Scientist: The target is a bacterial thioredoxin family protein: MTSSQFVRAVVKDADFHEGVLKAPVPVLVVFRASWNGPCKQLAPVVEKIAEDFRTEVRVVSVDIDDCPETSHRYGVRSVPMAVAFEQGQKTGSHTGLTNRETLLRLMGLG

The starting nanobody, numbered sequentially along its chain, is: DVQLVESGGGLVQPGGSLRLSCAASGDTSNIEKMGWYRQAPGKQRELVATITSDGSTRYADSVKGRFTISRDNAKNTVYLQMNSLRPEDTAVYYCNAVVRQGPFRAKLYWGQGTLVTVSS

Structure prediction before any mutation:
Amino acid sequence: MTSSQFVRAVVKDADFHEGVLKAPVPVLVVFRASWNGPCKQLAPVVEKIAEDFRTEVRVVSVDIDDCPETSHRYGVRSVPMAVAFEQGQKTGSHTGLTNRETLLRLMGLG
Amino acid sequence: DVQLVESGGGLVQPGGSLRLSCAASGDTSNIEKMGWYRQAPGKQRELVATITSDGSTRYADSVKGRFTISRDNAKNTVYLQMNSLRPEDTAVYYCNAVVRQGPFRAKLYWGQGTLVTVSS
Repeated sequence: MTSSQFVRAVVKDADFHEGVLKAPVPVLVVFRASWNGPCKQLAPVVEKIAEDFRTEVRVVSVDIDDCPETSHRYGVRSVPMAVAFEQGQKTGSHTGLTNRETLLRLMGLG
Repeated sequence: DVQLVESGGGLVQPGGSLRLSCAASGDTSNIEKMGWYRQAPGKQRELVATITSDGSTRYADSVKGRFTISRDNAKNTVYLQMNSLRPEDTAVYYCNAVVRQGPFRAKLYWGQGTLVTVSS
């Protein structure tokens, strides 16, 4: 995750507004933890989506240990959790390890 | 489910010490991380210290050298030893646990918090 060319890491709560809420395209936000197995398993799926749709969407990772306020604000009760944003507004979410098709549906990219 | 009970908060003078405890009960066999977070009046919640199941620790820069997190695996209890306390450490301290629930996710649990007041 830290070496990704296509996934933008939000490394502190203050960066979330600029990285996600002000983004000019739809955003897929993945709440995660570096020590969590399911999060590690989801990472390559998210990376591939970020690469394939790099001109249509922004893909952002948020570590729950780095960003506890943002995680609390958006009701993150488990990891991994994917949340879709468009024009600064949450449009949907998915809880748990999942596949490419589910994430694309969440983003309207079917 | 997992329940978290914090204890050890209170009023202490600057330069003093406190030891917080957080006991986890319930379905505790798959705890991946426990930790302490705090929220001061008018401030956002912030990480203080965490300890993963393999014993790795992480500290906020503001508490390094003064606070120590430790874990008693037999009791599923995490401790925060807070030394050289400052008025800036005044906050509600929350215990957190993250528990693996099958192959697809880990769930976050929070305690109710314990108040630490550092004042002369």

Colleague: The structures and outcomes here all come from computed predictions, not measurements, and real binding may differ.

Scientist: In CDR2, the binder's Arg58 rests against target Asp65 and forms a salt bridge with target Asp66. Does R58H give better predicted affinity than the starting design has?

Colleague: No, much poorer predicted affinity, with no reliable binding pose. Histidine is shorter and mostly uncharged, so it probably cannot replace arginine beside these acidic residues.

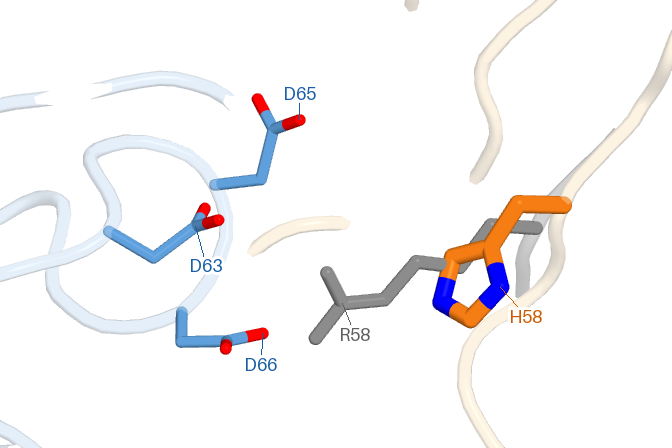
R58H near target Asp63, Asp65 and Asp66, with the old side chain gray, the new one orange and target residues blue. These views use one predicted model apiece and draw its polar contacts as dashes; the text counts only contacts that most of the models share.

Scientist: In CDR3, Val98 touches target Trp35, and Ala106 makes a backbone hydrogen bond with target Val79. Should V98Y+A106Y go into the affinity-maturation round?

Colleague: No; it seems to undermine predicted binding badly. Tyr98 reaches target Trp35 and Ile64, while Tyr106 lies along target Ile64 and Arg77 to Val79, its backbone now pairing with Arg77. The binder shifts, and its Glu32 loses a hydrogen bond to target Asn36. The two rings may be too bulky for the original arrangement.

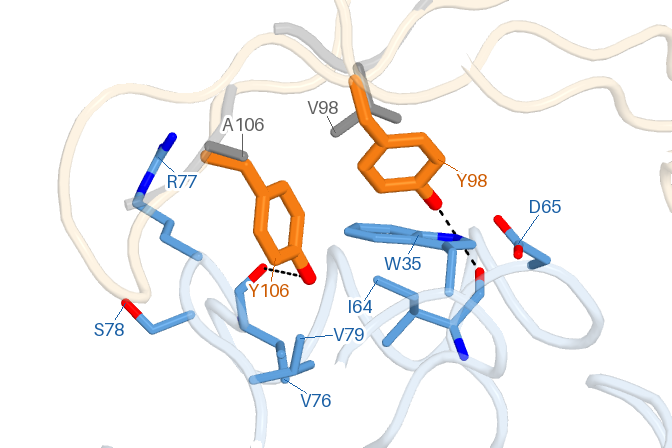
V98Y+A106Y near target Trp35, Ile64 and Val76 to Val79, with the old binder laid onto the new pose.

Scientist: Also in CDR3, Arg100 contacts target Pro38, and Lys107 grazes target Arg77 and Ser78. Leu108 sits against target Ile64 and Arg77 to Val79, pairing backbones with Arg77. Would R100W+K107Y+L108W help or hurt the modelled interaction?

Colleague: Hurt, severely; the prediction settles on no convincing complex. Three large aromatics could crowd the loop against the target, though none can be blamed individually.

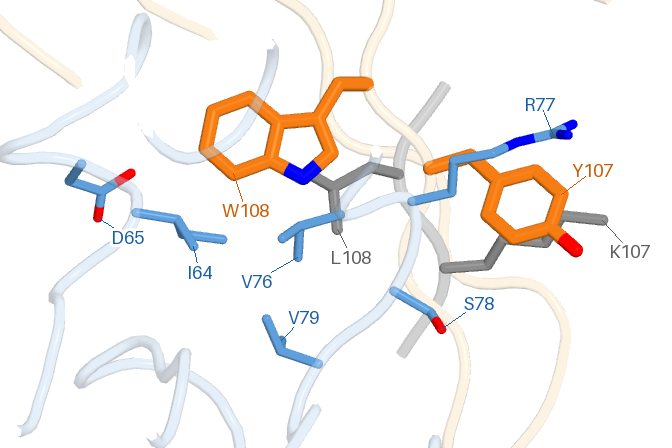
K107Y and L108W near target Ile64, Asp65 and Val76 to Val79.

Scientist: Lys33 in CDR1 lies against target Trp35 and forms a salt bridge with target Asp65, while Leu108 covers target Ile64 and Val79. Is the K33R+L108D variant predicted to bind worse than the running best?

Colleague: Yes, far worse in the prediction, and its placement is uncertain. Arg33 keeps the positive charge, whereas Asp108 brings a charge to a largely nonpolar contact. That makes L108D the likelier cause, but the pair doesn't prove it.

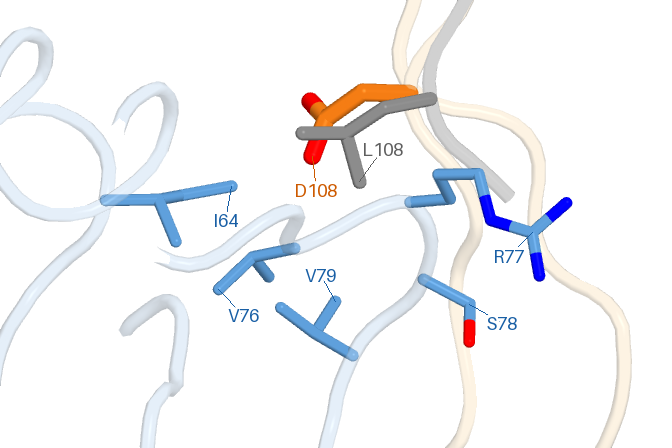
L108D near target Ile64 and Val76 to Val79, laid onto the earlier design's pose.

Scientist: The binder's Phe104 meets target Leu97 through both packing and a backbone hydrogen bond, and Lys107 only brushes the target. Assess whether F104P+K107G damages predicted binding.

Colleague: It does; predicted binding suffers greatly, and no dependable pose emerges. Proline lacks a backbone NH and restricts the chain, while glycine loosens it. Either could disturb how CDR3 lines up with the target.

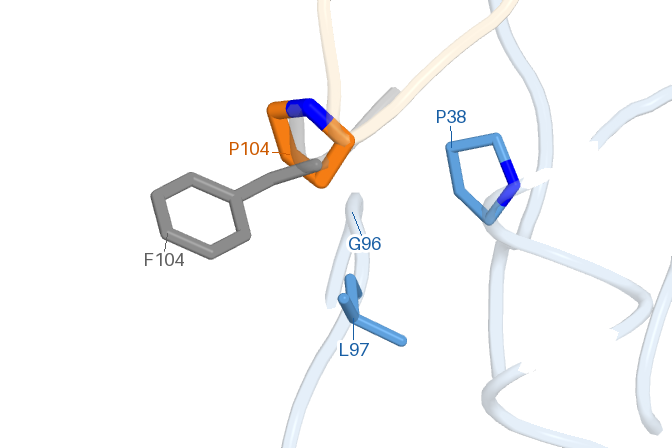
F104P near target Pro38, Gly96 and Leu97.

Scientist: Glu32 and Lys33 in CDR1 both touch target Trp35, and they bond to target Asn36 and Asp65 respectively. Should I expect E32V+K33Y to leave binding intact, or change it?

Colleague: Expect a change, much for the worse. The model cannot place this binder with confidence. Valine's side chain cannot hydrogen bond and tyrosine has no positive charge, so both polar links are probably lost.

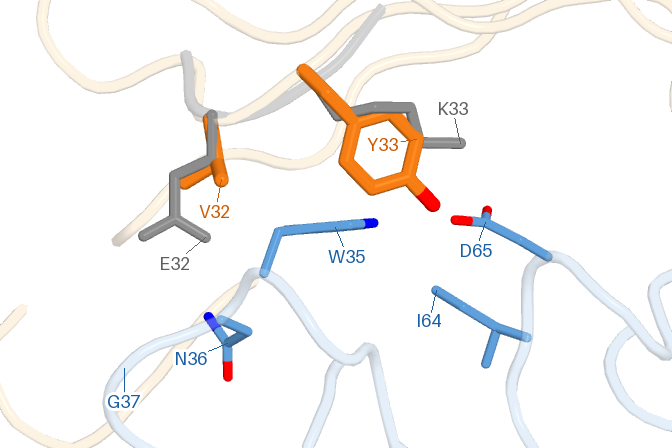
E32V+K33Y near target Trp35, Asn36, Ile64 and Asp65, laid onto the earlier design's pose.

Scientist: In CDR2, Thr52 touches target Trp35, and Arg58 pairs with target Asp66. Does T52A+R58S improve predicted affinity over the running best?

Colleague: No, predicted affinity is far poorer, with no trustworthy pose. Serine cannot form the salt bridge, and alanine offers the tryptophan less surface. Losing the arginine may be enough to explain it, given R58H.

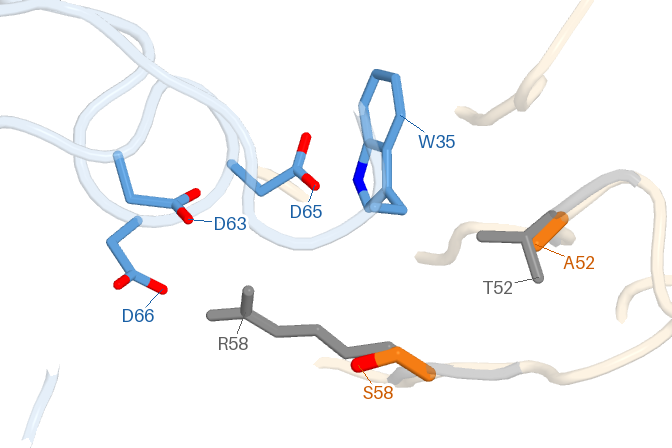
T52A+R58S near target Trp35, Asp65 and Asp66, laid onto the earlier design's pose.

Scientist: Back to the binder's Val98, which rests on target Trp35. Should V98W go into the maturation round?

Colleague: No; it seems to weaken predicted binding. Trp98 keeps that contact and extends to target Ile64 and Arg77 to Val79. However, framework Tyr37 loses target Asp65 and Pro68, and framework Gln44 loses target Glu69. The larger ring apparently gains local contacts at the framework's expense.

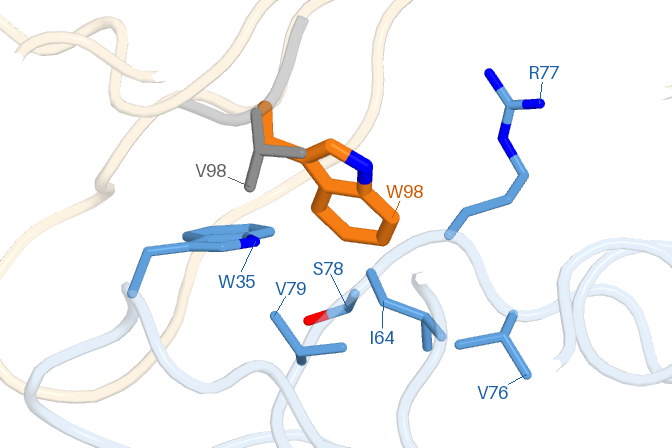
V98W near target Trp35, Ile64 and Val76 to Val79.

Scientist: Phe104 lies on target Leu97, and Leu108 on target Ile64 and Arg77 to Val79. Would F104Y+L108I help or hurt the modelled interaction?

Colleague: Help, according to the prediction, so this becomes the running best. Tyr104 keeps the phenylalanine's contacts. Ile108 keeps the backbone bond to target Arg77 but touches target Val76 in place of Val79, and binder Arg58 no longer leans on target Asp65. Isoleucine favors an extended backbone, which may suit this pairing, though either substitution could supply the gain.

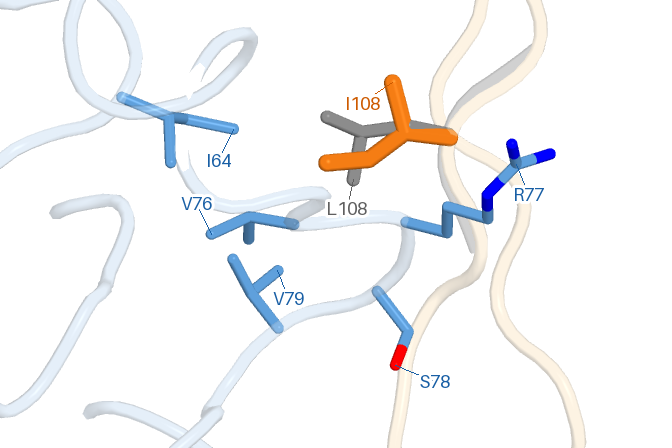
L108I near target Ile64 and Val76 to Val79.

Scientist: Now Tyr104, Ala106 and Ile108 pair backbones with target Leu97, Val79 and Arg77 respectively. Is Y104K+A106V+I108T predicted to bind worse than the running best?

Colleague: Yes, much worse by prediction, with no clear docking position. Threonine is branched like isoleucine but smaller and more polar, so it may cover target Ile64 poorly. Val106 could crowd the backbone pairing, and Lys104 may contribute too.

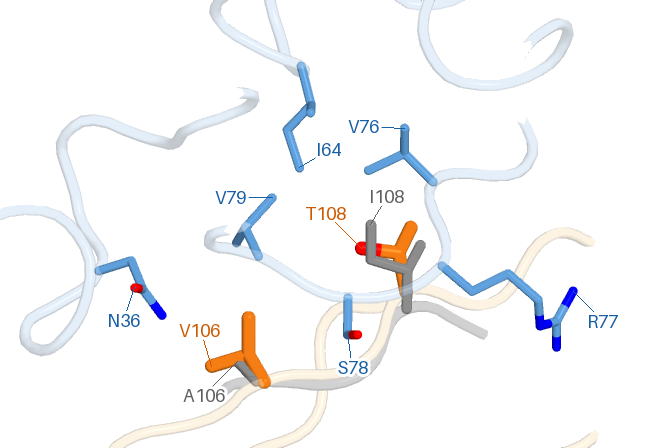
A106V and I108T near target Asn36, Ile64 and Val76 to Val79.

Scientist: Thr52 still contacts target Trp35, and Arg58 still bridges to target Asp66. Assess whether T52E+R58Y damages predicted binding.

Colleague: It does; predicted binding falls sharply, leaving the pose unresolved. The variant removes a positive charge and adds a negative one near an acidic stretch of the target, which probably makes the approach unfavorable.

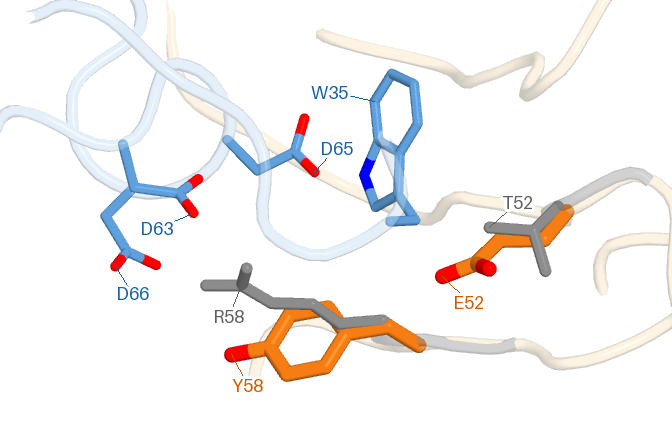
T52E+R58Y near target Trp35, Asp63, Asp65 and Asp66, laid onto the earlier design's pose.

Scientist: What about changing only Arg58, the partner of target Asp66? Should I expect R58F to leave binding intact, or change it?

Colleague: Expect it to change greatly for the worse, again without a credible complex. Phenylalanine has bulk but offers a carboxylate neither a charge nor a hydrogen bond, so size alone seems insufficient.

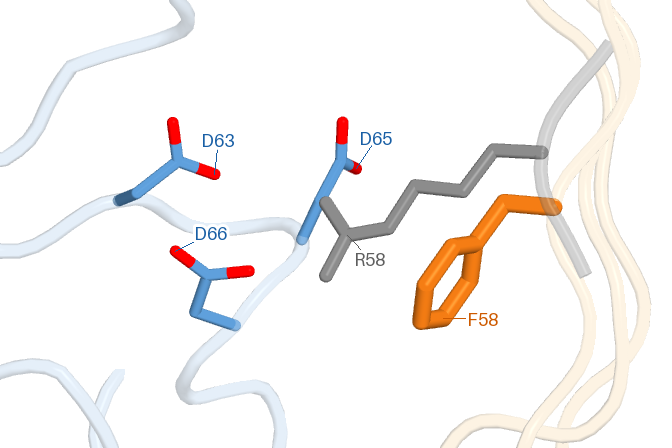
R58F near target Asp63, Asp65 and Asp66.

Scientist: In CDR3, Val99 has no consistent target contact, Arg105 skims target Pro38, Gly96 and nearby residues, and Ala106 pairs backbones with target Val79. Does V99T+R105L+A106S give better predicted affinity than the running best?

Colleague: Yes, better predicted affinity, and all three substitutions are carried forward. Leu105 settles against target Gly96, and Ser106 adds a hydrogen bond to target Asn36 while keeping its backbone pairing. Thr99 still has no steady contact, and binder Arg58 touches target Asp65 again. The new packing and hydrogen bond are plausible reasons, but their shares are unknown.

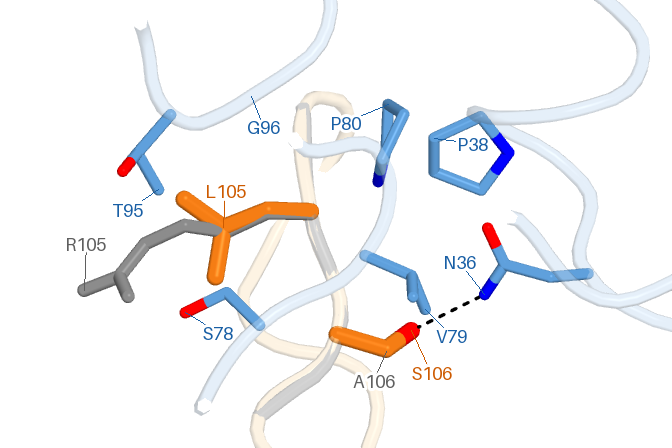
R105L and A106S near target Asn36, Pro38, Val79 and Gly96.

Scientist: So Arg58 once more contacts both target Asp65 and Asp66. Should R58Q go into the maturation round?

Colleague: No; it seems to reduce predicted binding. Gln58 makes only glancing contact with the two aspartates. It is polar and flexible but neutral, which points to the missing salt bridge.

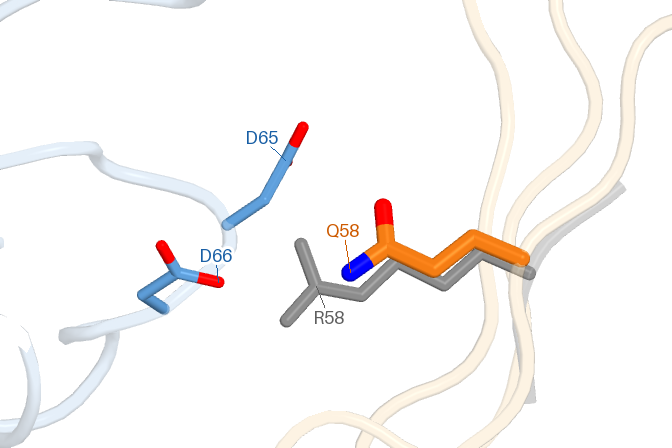
R58Q near target Asp65 and Asp66.

Scientist: Starting from that same arginine and its bridge to target Asp66, would R58K help or hurt the modelled interaction?

Colleague: Neither, really, in the prediction, so the running best keeps Arg58. Lys58 preserves the salt bridge, although both it and framework Leu47 lose their packing against target Asp65. A positive charge on a long side chain appears to be what counts.

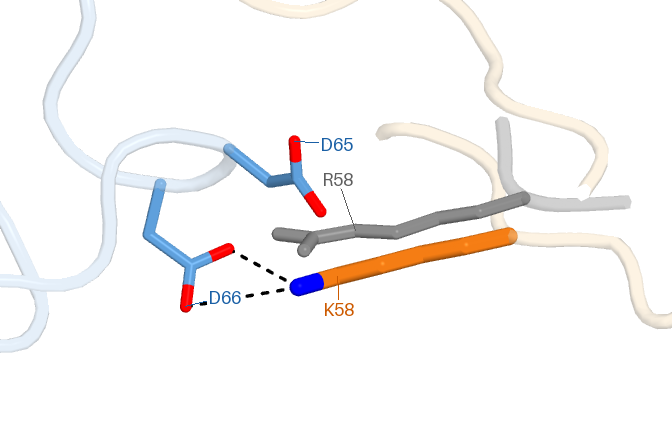
R58K near target Asp65 and Asp66.

Scientist: Glu32 touches target Trp35, both it and Ser106 hydrogen bond to target Asn36, and Leu105 rests on target Gly96. Is E32I+L105V+S106D predicted to bind worse than the running best?

Colleague: Yes, far worse as modelled, and no pose is well supported. Both binder partners of target Asn36 change at once. Isoleucine cannot replace the glutamate's hydrogen bond, and aspartate may be hard to bury beside the paired backbones. The causes can't be separated here.

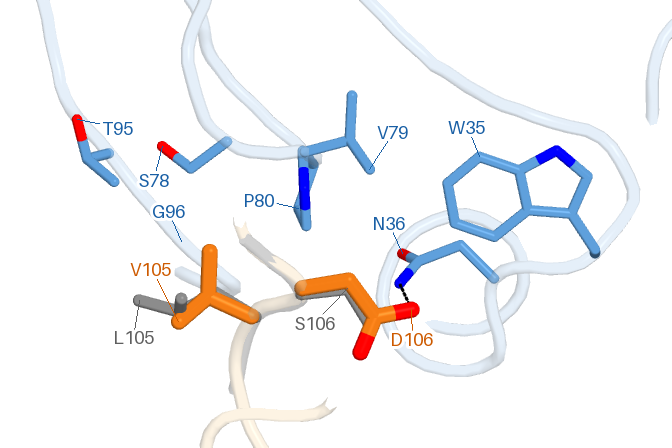
L105V and S106D near target Trp35, Asn36, Val79 and Gly96.

Scientist: Thr52 sits against target Trp35, and Tyr104 packs and pairs backbones with target Leu97. Assess whether T52K+Y104N damages predicted binding.

Colleague: It doesn't; predicted binding is stable, and the running best stands. Lys52 still touches the tryptophan, and Asn104 keeps both kinds of contact with the leucine. An aromatic ring therefore looks dispensable at 104, although the two substitutions could offset each other.

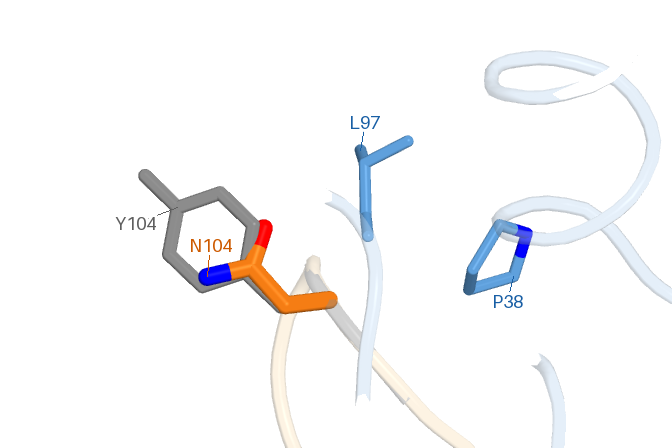
Y104N near target Pro38 and Leu97.

Scientist: Take Thr52 alone, with its contact to target Trp35. Should I expect T52L to leave binding intact, or change it?

Colleague: Expect a change for the better; this is the new running best. Leu52 touches the same tryptophan and gains no new partner. Its larger, nonpolar side chain probably covers the indole ring more effectively.

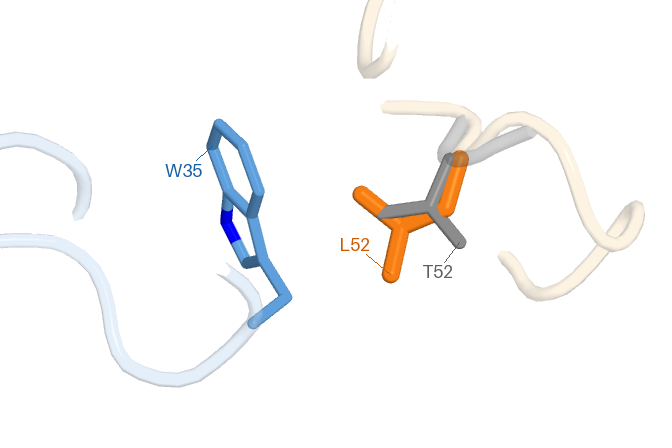
T52L beside target Trp35.

Scientist: The binder's Leu105 lies against target Gly96. Does L105V give better predicted affinity than the running best has?

Colleague: No, about equal predicted affinity, so Leu105 stays. Val105 makes the same contact, suggesting that either aliphatic side chain will do. It also suggests that E32I or S106D, or both, drove the earlier loss involving L105V.

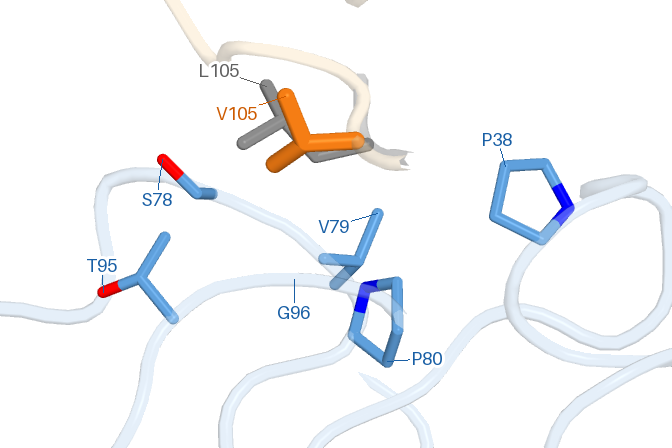
L105V near target Pro38, Val79, Pro80, Thr95 and Gly96.

Scientist: Which design comes out best overall?

Colleague: The one carrying T52L+V99T+F104Y+R105L+A106S+L108I. It is predicted to bind far better than the starting design, with a confidently modelled interface.

Its sequence is: DVQLVESGGGLVQPGGSLRLSCAASGDTSNIEKMGWYRQAPGKQRELVATILSDGSTRYADSVKGRFTISRDNAKNTVYLQMNSLRPEDTAVYYCNAVTRQGPYLSKIYWGQGTLVTVSS

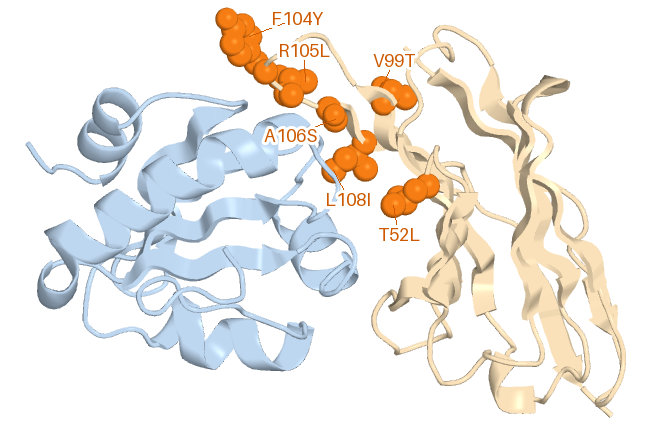
The whole final complex, with the target pale blue, the binder pale orange and side chains that differ from the start as orange spheres.

Scientist: What does this target want from a binder?

Colleague: The predictions favor surrounding target Trp35 with binder Glu32, Lys33, Leu52 and Val98. Leucine at 52 is the one gain traced to a single substitution, while 98 does better as valine than as a large aromatic. For the target's acidic patch, they favor arginine or lysine at binder 58, facing Asp66, and keeping Lys33 facing Asp65. Framework Tyr37, Gln44, Arg45 and Leu47 add contacts along target Asp65 to His72.

In CDR3, they favor intact backbone bonds from binder 104, 106 and 108 to target Leu97, Val79 and Arg77. The best design has a small hydrogen-bond partner for target Asn36 at 106 and aliphatic side chains at 105 and 108, while 104 seems more permissive. Most of that evidence comes from combined substitutions.

The clearest thing to avoid is losing the positive charge at 58. The predictions also disfavor variants that crowd CDR3 with aromatics, put proline at 104 or a polar residue at 108, or replace Glu32 with a nonpolar residue, though each of those came with other changes.